A glutamate on one helix of the phage tail tape measure protein from Enterobacteriaceae made a natural landmark for this binding site. In the starting model, a nanobody's CDR2 loop wrapped around it, offering hydrogen bonds from both backbone and side chain.

The target sequence was: NQRSMEENAQLLLGTKASFQLSNDDVSHVGDVLSATMNKSAADFQGLSDALTYLGPVARTAGVSLEQAAAMTGVLHDNNIRGSMAGTGSSAVVTRLQAPTGKAWDALKELGVKTSDSKGNTRPVFTILKEMQASFEKNRLGTAQQAEYMKTIFGEEASSAAAVLMTAASTGKLDKLTAAFKASDGKTAELVNIMQDNLGGDFKEFQ

The starting nanobody was: QVQLVESGGGLVQVGGSLRLSCVVSGSIFSISIVGWYRQAPGKRREMVADIFILGSAYYAGSVKGRFTISRDNAKKTSYLQMNNVKPEDTGVYYCRLEGGGDYWGQGTQVTVSS

The two are predicted to dock like this:
């Protein structure tokens, strides 16, 4: 990767700020960003563009840095890149955090709750898994599923939502998130695990 | 080649009842959200009721408790049962399908008279 020290510092510090992390976490932020760029189709510019949109939304929705990185990498591997990855993933998060109108009605019909009994927002990956499970339980055809996706996430974000829903349901997002959480000082080992389990799988689907 | 044909409109007295039907040609009915909308002269078209793919129904506040939307997938038909109608219910009623596309019928006139 050819990158100026200034550009690297700006991405690192901006990402740290967006997720309200401490100065003690800076090395970990760097490790997570590096692993994302090394194991996915995301390059520096694509990751920077995506996190510009996703970072601020992720913080308010309880989406961790590691989860945001997993979402970004998965989207890039499916040719949803840069700012499109950012706006698409941001829309998925915001639409599930506070659905209104037909989106709320559709989620209610599927039996998928976006908040718990105390009013807290439920985890985005969990909501996505439950949506997929509801599609299967209700034996919805692919056209019916597409209509729910369009209704809940909107036309522009439905492609990103479908990619993320598949990755959540197969366990790929959780596995990558866990690997990133354990990444301090282990970037090379983590990169190998991602290539075997996540990067390879996405390349096969291409 | 999707066609939506509304019927059942006409003149009805205040407090009366009327049942509208929307018959759809084509298999797209079963994958669609069905809506009923209405438009009074000089006003914007407004939602009256929606019925989702699994049968959940949602209503505009002005008709809640008085109108009932239903669907019969075997007949590819949606019904709007209008009870206790009021003068403000007067307008052209349209059915709408949202599924694979966005489709509208030609409309049927409902006139509420005293």
């Amino acid at each position: 990767n050819q990158r100026s020290m200034e550009e690297n510092a700006q991405l690192l510090l901006g990402t740290k700020a967006s997720f309200q992390l401490s100065n003690d976490d800076v090395s970990h932020v760097g490790d997570v960003l590096s692993a994302t760029m090394n194991k996915s189709a995301a390059d520096f510019q694509g990751l920077s563009d995506a996190l510009t949109y996703l970072g601020p939304v992720a913080r308010t929705a309880g989406v961790s840095l590691e989860q945001a990185a997993a979402m970004t990498g998965v989207l890039h591997d499916n040719n949803i890149r840069g700012s499109m990855a950012g706006t698409g993933s941001s829309a998925v998060v915001t639409r599930l955090q506070a659905p209104t109108g037909k989106a709320w009605d559709a989620l209610k019909e599927l039996g998928v709750k976006t908040s718990d009994s105390k009013g807290n927002t439920r985890p985005v990956f969990t909501i996505l898994k439950e949506m997929q499970a509801s599609f299967e339980k209700n034996r919805l055809g692919t056209a019916q599923q597409a209509e729910y996706m369009k209704t809940i996430f909107g036309e522009e974000a439905s492609s990103a939502a479908a990619v993320l829903m598949t990755a959540a349901s197969t366990g790929k997002l959780d596995k990558l998130t866990a690997a990133f959480k354990a990444s301090d000082g282990k970037t090379a080992e983590l990169v190998n695990i991602m290539q075997d389990n996540l990067g390879g799988d996405f390349k096969e689907f291409q | 080649q999707v066609q939506l044909v509304e019927s059942g409109g006409g003149l009805v007295q205040v407090g009366g009842s009327l049942r509208l039907s929307c018959v759809v040609s084509g298999s797209i009915f079963s994958i669609s959200i069905v809506g009923w909308y209405r438009q009074a002269p000089g006003k914007r078209r407004e939602m009256v009721a929606d019925i989702f793919i699994l049968g959940s129904a949602y209503y505009a506040g002005s008709v809640k408790g008085r109108f009932t939307i239903s669907r019969d997938n075997a007949k590819k038909t949606s019904y709007l049962q209008m009870n206790n109608v009021k003068p403000e219910d007067t307008g052209v009623y349209y059915c709408r399908l949202e599924g694979g596309g966005d489709y509208w019928g030609q409309g049927t006139q409902v006139t509420v008279s005293s």

Every structure and outcome here was computed, and none was measured at the bench. Residues are numbered sequentially along each chain, with no antibody numbering scheme.

The landmark was the target's Glu109, held by the nanobody's Leu54, Gly55 and Ser56. The binder's Phe52 and Tyr58 lay along the same helix, while its Asp50 and Glu98 formed salt bridges with the target's Lys102. A second helical stretch of the target, from Ala143 to Thr151, met the binder's Ser30, Ile31 and Ile53. Each candidate was made by mutating the best nanobody so far, called the parent, and was compared with it.

The first candidate changed isoleucine 53 to leucine in CDR2, and it came out behind in the prediction. Ile53 had rested against the target's Gln144, Glu147 and Tyr148, whereas the leucine version could not be placed with confidence. The two side chains are equal in size and similarly greasy, but isoleucine branches closer to the backbone, so shape may have made the difference.

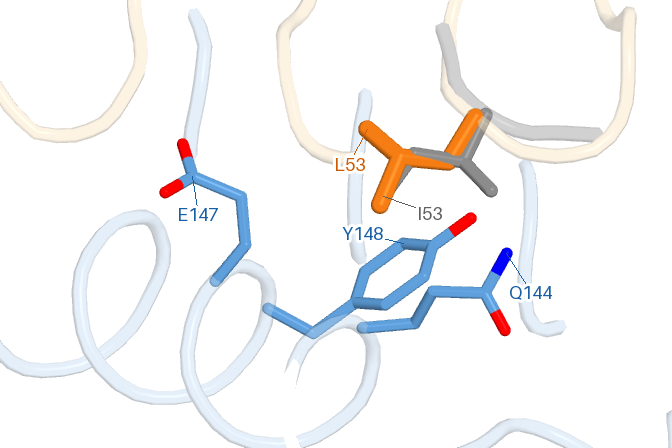
Isoleucine 53 to leucine, with the old side chain in gray, the new one in orange and the target's Gln144, Glu147 and Tyr148 in blue. Each close-up shows one of several predicted models, with close polar atoms joined by dashes; only those that persist from model to model count as bonds in the text.

Mutating isoleucine 53 to serine also left the candidate behind in the prediction. No reliable binding geometry emerged. Serine is short and polar, and it probably could not cover the ring of the target's Tyr148 and the carbon stems of Gln144 and Glu147 as isoleucine had.

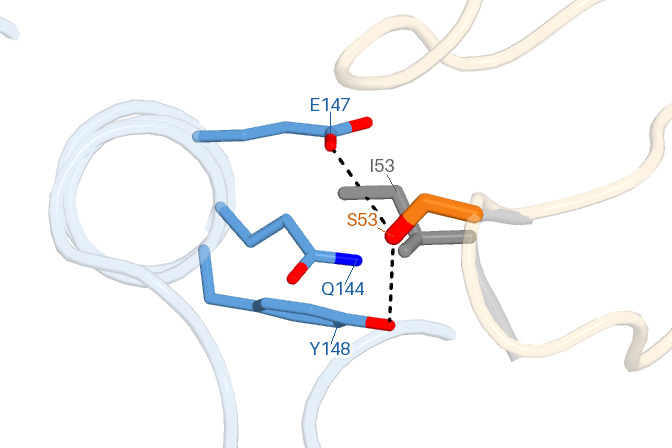
Isoleucine 53 to serine, beside the target's Gln144, Glu147 and Tyr148.

Next door, phenylalanine 52 to glutamine came out far behind in the prediction. The parent's ring had stretched across the target's Lys102, Asp105, Ala106 and Glu109, and without it the placement of the nanobody became uncertain. Even charged residues have nonpolar carbons near the backbone, and a flat ring plausibly suited that surface better than a flexible amide did.

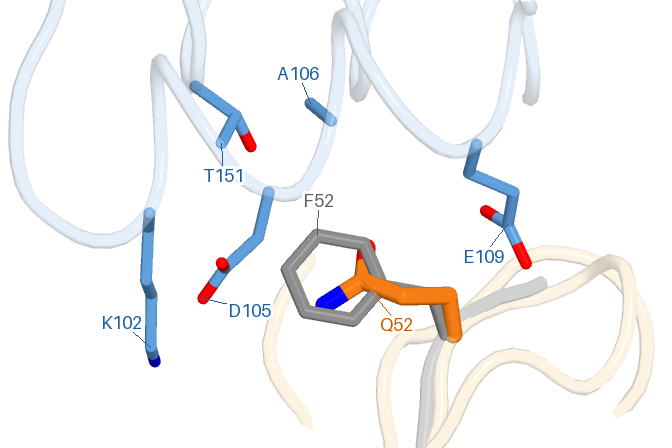
Phenylalanine 52 to glutamine, laid onto the parent's pose, with the target's Lys102, Asp105, Ala106, Glu109 and Thr151.

With serine 56 to alanine, also in CDR2, the prediction put the candidate behind. Ser56 had nestled against the target's Glu109 and made both backbone and side-chain hydrogen bonds to it. The alanine variant gave no trustworthy model of the complex. Alanine is serine without the hydroxyl, which points to that group's bond with the glutamate as the likely loss.

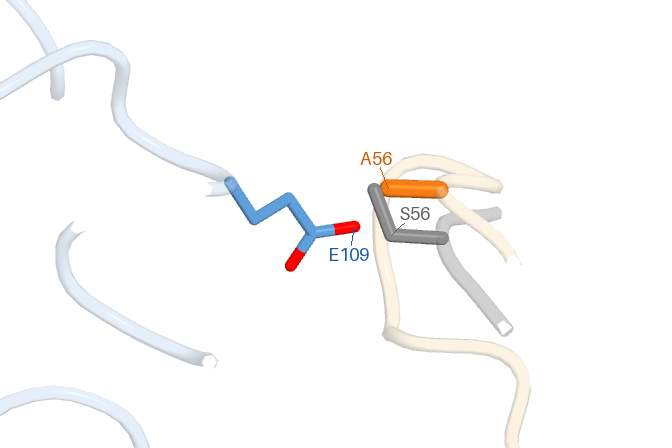
Serine 56 to alanine, next to the target's Glu109.

Changing leucine 54 to valine put the design far behind in the prediction. Leu54 had made a backbone hydrogen bond to the target's Glu109 while leaning on Glu109, Asn138 and Leu140. With valine, there was no convincing fit to inspect. Its shorter side chain may have failed to reach the target, or its early branch may have disturbed the turn of CDR2.

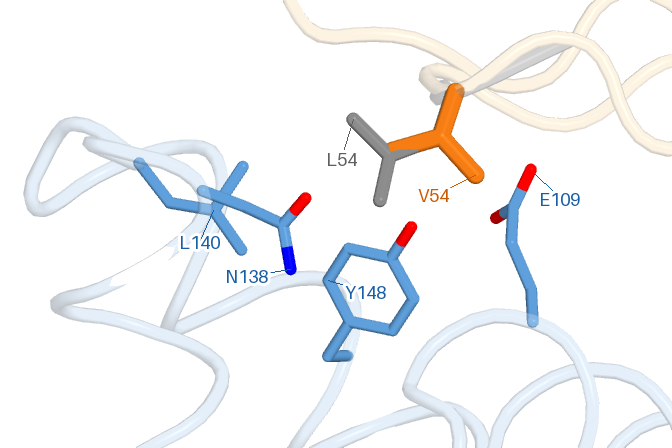
Leucine 54 to valine, superimposed on the parent's pose, with the target's Glu109, Asn138, Leu140 and Tyr148.

At the end of CDR2, tyrosine 58 to histidine came out ahead in the prediction and became the parent. Tyr58 had lain against the target's Asp105 and hydrogen-bonded to its backbone. His58 kept the packing but lost that bond, and the salt bridge from the binder's Asp50 to the target's Lys102 disappeared too. A smaller polar ring may sit comfortably beside an aspartate, but the contacts did not explain the gain.

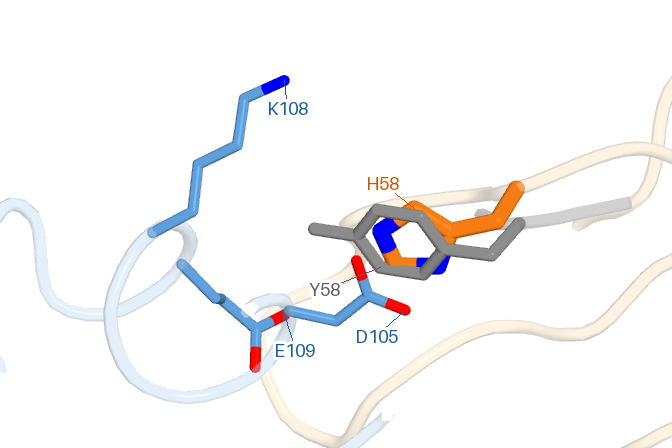
Tyrosine 58 to histidine, near the target's Asp105, Lys108 and Glu109.

On this new parent, isoleucine 53 to proline fell far behind in the prediction. The packing against the target's Gln144, Glu147 and Tyr148 gave way to an uncertain arrangement. Proline restricts the backbone and lacks an amide hydrogen, so it may have distorted the loop as well as removing a well-fitted side chain.

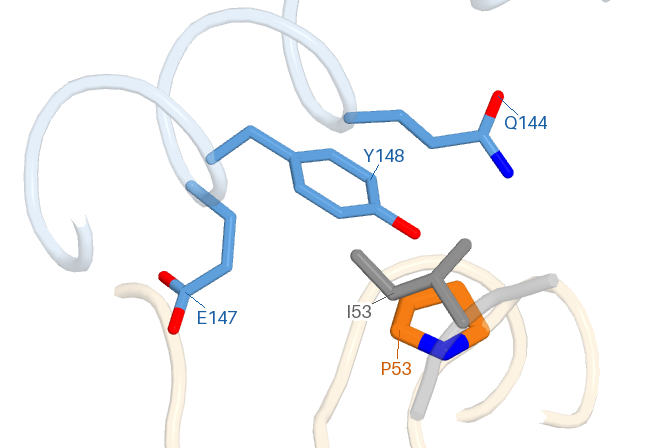
Isoleucine 53 to proline, with the target's Gln144, Glu147 and Tyr148.

The next candidate paired serine 30 to leucine in CDR1 with glutamate 98 to glycine in CDR3, and it came out ahead in the prediction. Leu30 kept serine's backbone hydrogen bond to the target's Gln144. Position 98 gave up its salt bridge with the target's Lys102, and the glycine only grazed Glu147. Elsewhere, the binder's Phe52 lost touch with Lys102, while its Ile33 settled against the target's Glu147 and Thr151 and gained a backbone hydrogen bond to Glu147.

Removing a negative charge might have let the nanobody draw closer to that glutamate, but neither mutation was tested alone, so the credit belonged to the pair. Both were carried forward.

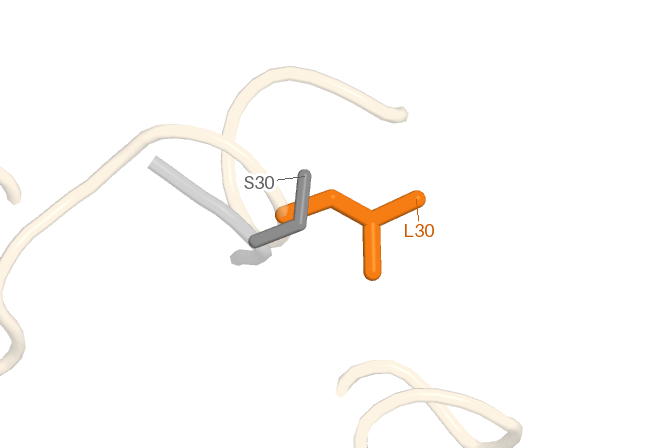
Serine 30 to leucine, with no target residue close enough to be drawn.

Serine 56 to glutamine landed far behind that parent in the prediction. Gln56 still touched the target's Glu109 and kept the backbone hydrogen bond, but the side-chain bond was gone. Together with the alanine result, this suggested that the position needed a short hydrogen bond donor, and that glutamine held its amide too far out.

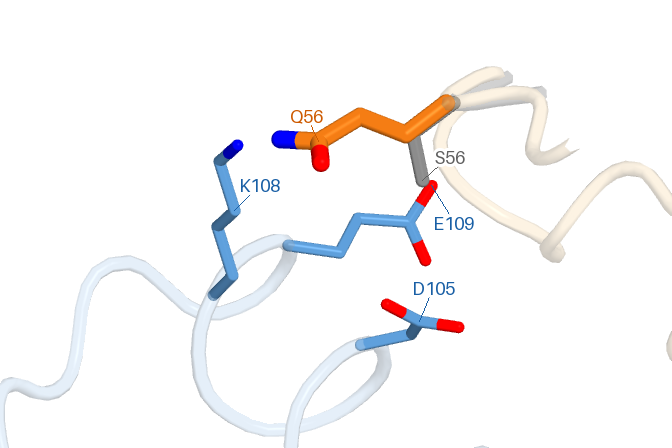
Serine 56 to glutamine, alongside the target's Asp105, Lys108 and Glu109.

In CDR3, glycine 98 to serine came out about level in the prediction, so the parent kept its glycine. Where Gly98 had merely brushed the target's Glu147, Ser98 hydrogen-bonded to it and added a backbone bond to Lys150. The binder's Phe52 also regained contact with the target's Lys102. However, the binder's Ile33 lost its hold on Glu147, and its framework residue Tyr37 lost a hydrogen bond to Lys102. The gains and losses appeared to cancel.

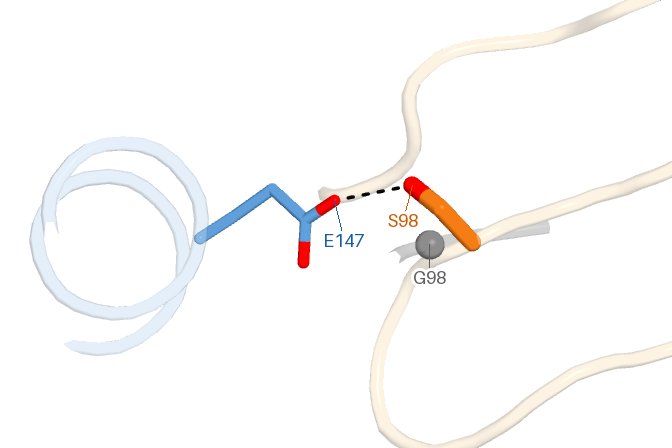
Glycine 98 to serine, beside the target's Glu147.

Another candidate combined leucine 54 to phenylalanine with glycine 98 to lysine, and the prediction placed it far behind. In the parent, Leu54 had met the target's Glu109, Asn138 and Leu140, and Gly98 had sat at the edge of Glu147. The double mutant had no dependable binding position. Although lysine could in principle pair with a glutamate, either larger side chain might have crowded the interface, and their effects could not be separated.

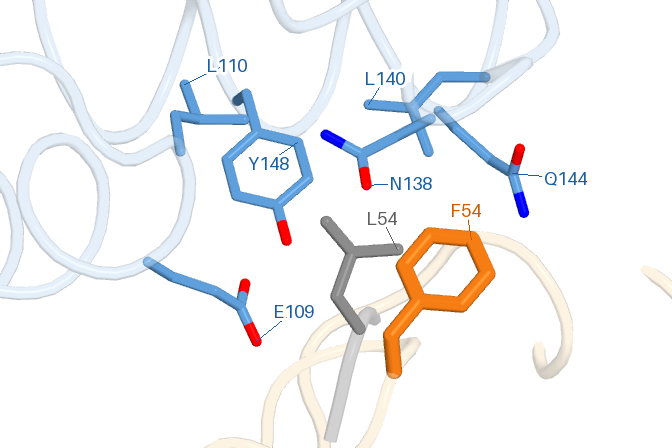
Leucine 54 to phenylalanine, laid onto the parent's pose, with the target's Glu109, Leu110, Asn138, Leu140, Gln144 and Tyr148.

Mutating isoleucine 33 to phenylalanine in CDR1 moved the design ahead in the prediction. Phe33 preserved the backbone hydrogen bond to the target's Glu147 and the packing against Glu147 and Thr151, and it also reached Tyr148. The larger ring probably filled space that isoleucine had left open beside an aromatic neighbor. This candidate became the parent.

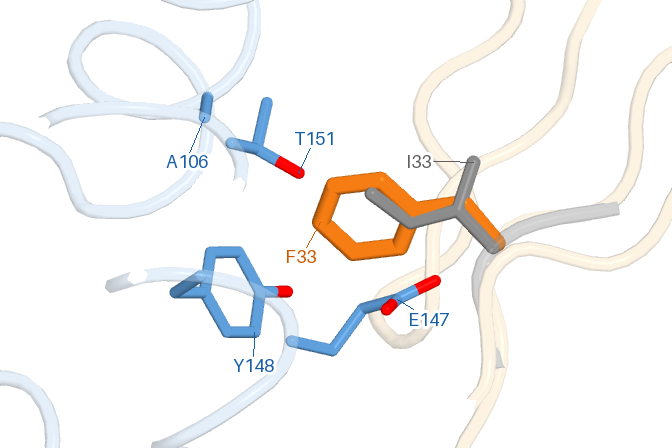
Isoleucine 33 to phenylalanine, among the target's Ala106, Glu147, Tyr148 and Thr151.

Isoleucine 31 to serine, glycine 55 to phenylalanine and glycine 99 to serine then arrived together, one in each CDR, and came out ahead in the prediction. Ser31 lay against the target's Ala143 and Gln144 as isoleucine had, and Phe55 retained glycine's backbone hydrogen bond to Glu109. Ser99 kept a backbone bond to the target's Glu147 and added packing against Thr151, while the binder's Phe52 touched Lys102 again. Those added contacts may have helped, though no single mutation could be credited. All three passed into the parent.

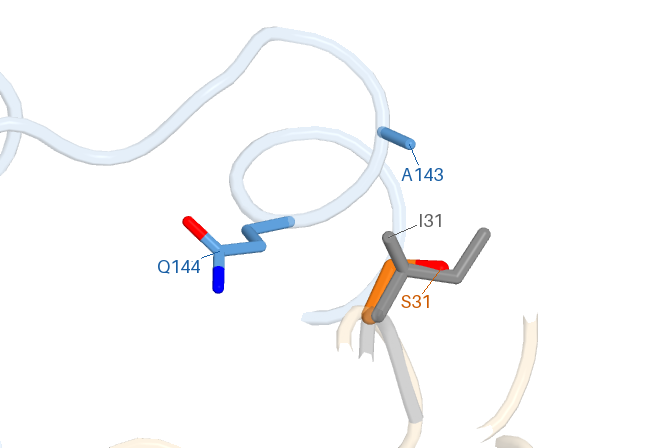
Isoleucine 31 to serine, next to the target's Ala143 and Gln144.

A candidate carrying leucine 54 to glutamate trailed far behind in the prediction. Leu54 in this parent had rested on the target's Glu109 and Asn138, with its backbone bonded to Glu109, but the mutant could not be positioned reliably. Repulsion between neighboring glutamates was a plausible cause. Since uncharged valine had also fared badly, the loss of leucine's shape probably mattered as well.

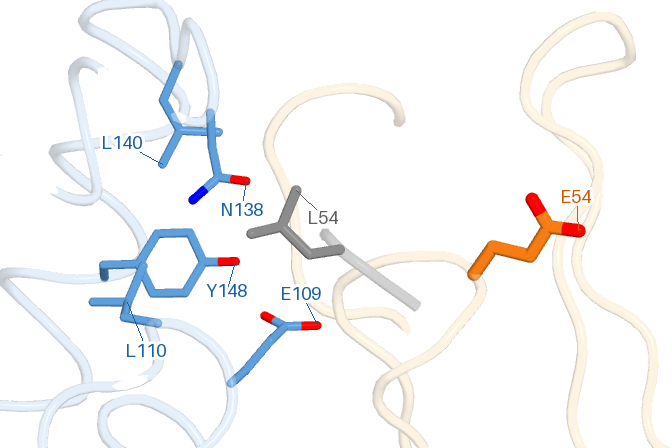
Leucine 54 to glutamate, overlaid on the parent's pose, with the target's Glu109, Leu110, Asn138, Leu140 and Tyr148.

The prediction likewise put phenylalanine 52 to serine far behind. With the ring gone from the target's Lys102, Asp105, Ala106 and Glu109, the modelled complex was poorly defined. Serine and glutamine differ in length yet both did much worse than their parents, which suggested that this spot depended on a broad nonpolar face.

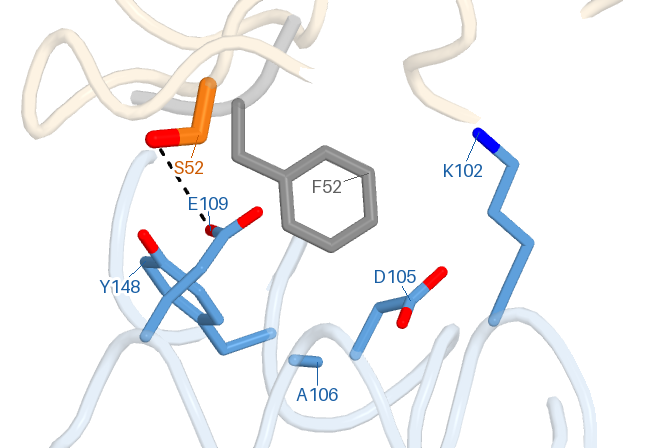
Phenylalanine 52 to serine, with the target's Lys102, Asp105, Ala106, Glu109 and Tyr148.

Back in CDR1, serine 31 to glycine came out far behind in the prediction. Ser31 had contacted the target's Ala143 and Gln144, and the glycine variant yielded no clear binding mode. Residues as different as isoleucine and serine had both made those contacts, so the trouble may have been the absence of any side chain, or the extra flexibility that glycine gives a loop.

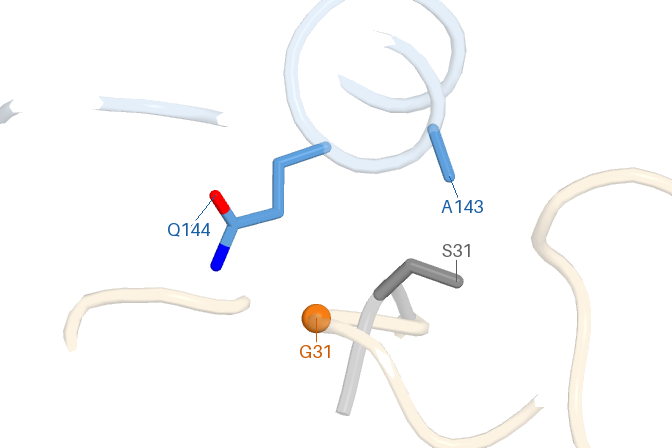
Serine 31 to glycine, beside the target's Ala143 and Gln144.

The best design overall was therefore the one that added isoleucine 31 to serine, glycine 55 to phenylalanine and glycine 99 to serine. It had inherited tyrosine 58 to histidine, serine 30 to leucine, glutamate 98 to glycine and isoleucine 33 to phenylalanine. It came out far ahead of the starting nanobody in the prediction, with a confidently modelled interface.

Its sequence was: QVQLVESGGGLVQVGGSLRLSCVVSGSIFLSSFVGWYRQAPGKRREMVADIFILFSAHYAGSVKGRFTISRDNAKKTSYLQMNNVKPEDTGVYYCRLGSGGDYWGQGTQVTVSS

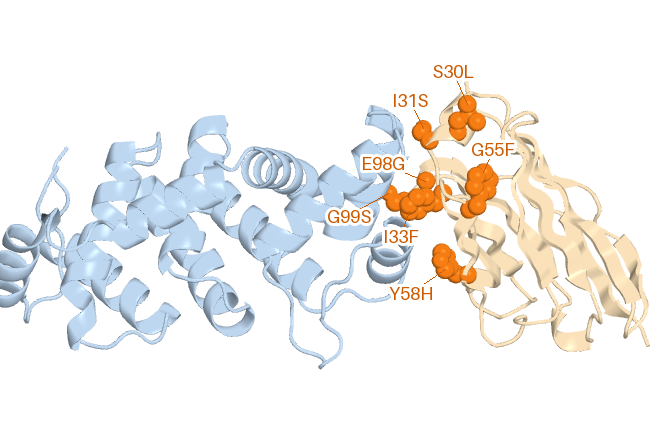
The whole final complex, with the target in pale blue, the binder in pale orange and the side chains that differ from the start as orange spheres.

For this target, the predictions favored a binder with a closely fitted CDR2. That meant an aromatic Phe52 along the helix bearing the target's Glu109, a branched, nonpolar Ile53 against the target's Tyr148, and Leu54 reaching toward its Asn138. The backbone of binder positions 54 to 56 and the small hydroxyl side chain of Ser56 held Glu109 itself. Nearby, histidine was preferred to tyrosine at binder position 58, and in the best design the binder's Tyr37 and Asp50 supplied polar partners for the target's Lys102.

On the target's second helix, the predictions favored an aromatic ring at binder position 33, spanning Glu147, Tyr148 and Thr151, and at least a small side chain at binder position 31. Small, uncharged residues at binder positions 98 and 99 were compatible with that arrangement, though their individual benefit was not established. The changes to avoid, by these predictions, were polar replacements for Phe52, reshaping or shrinking Ile53, a shorter or acidic residue at 54, loss of the hydroxyl at 56, and glycine at 31.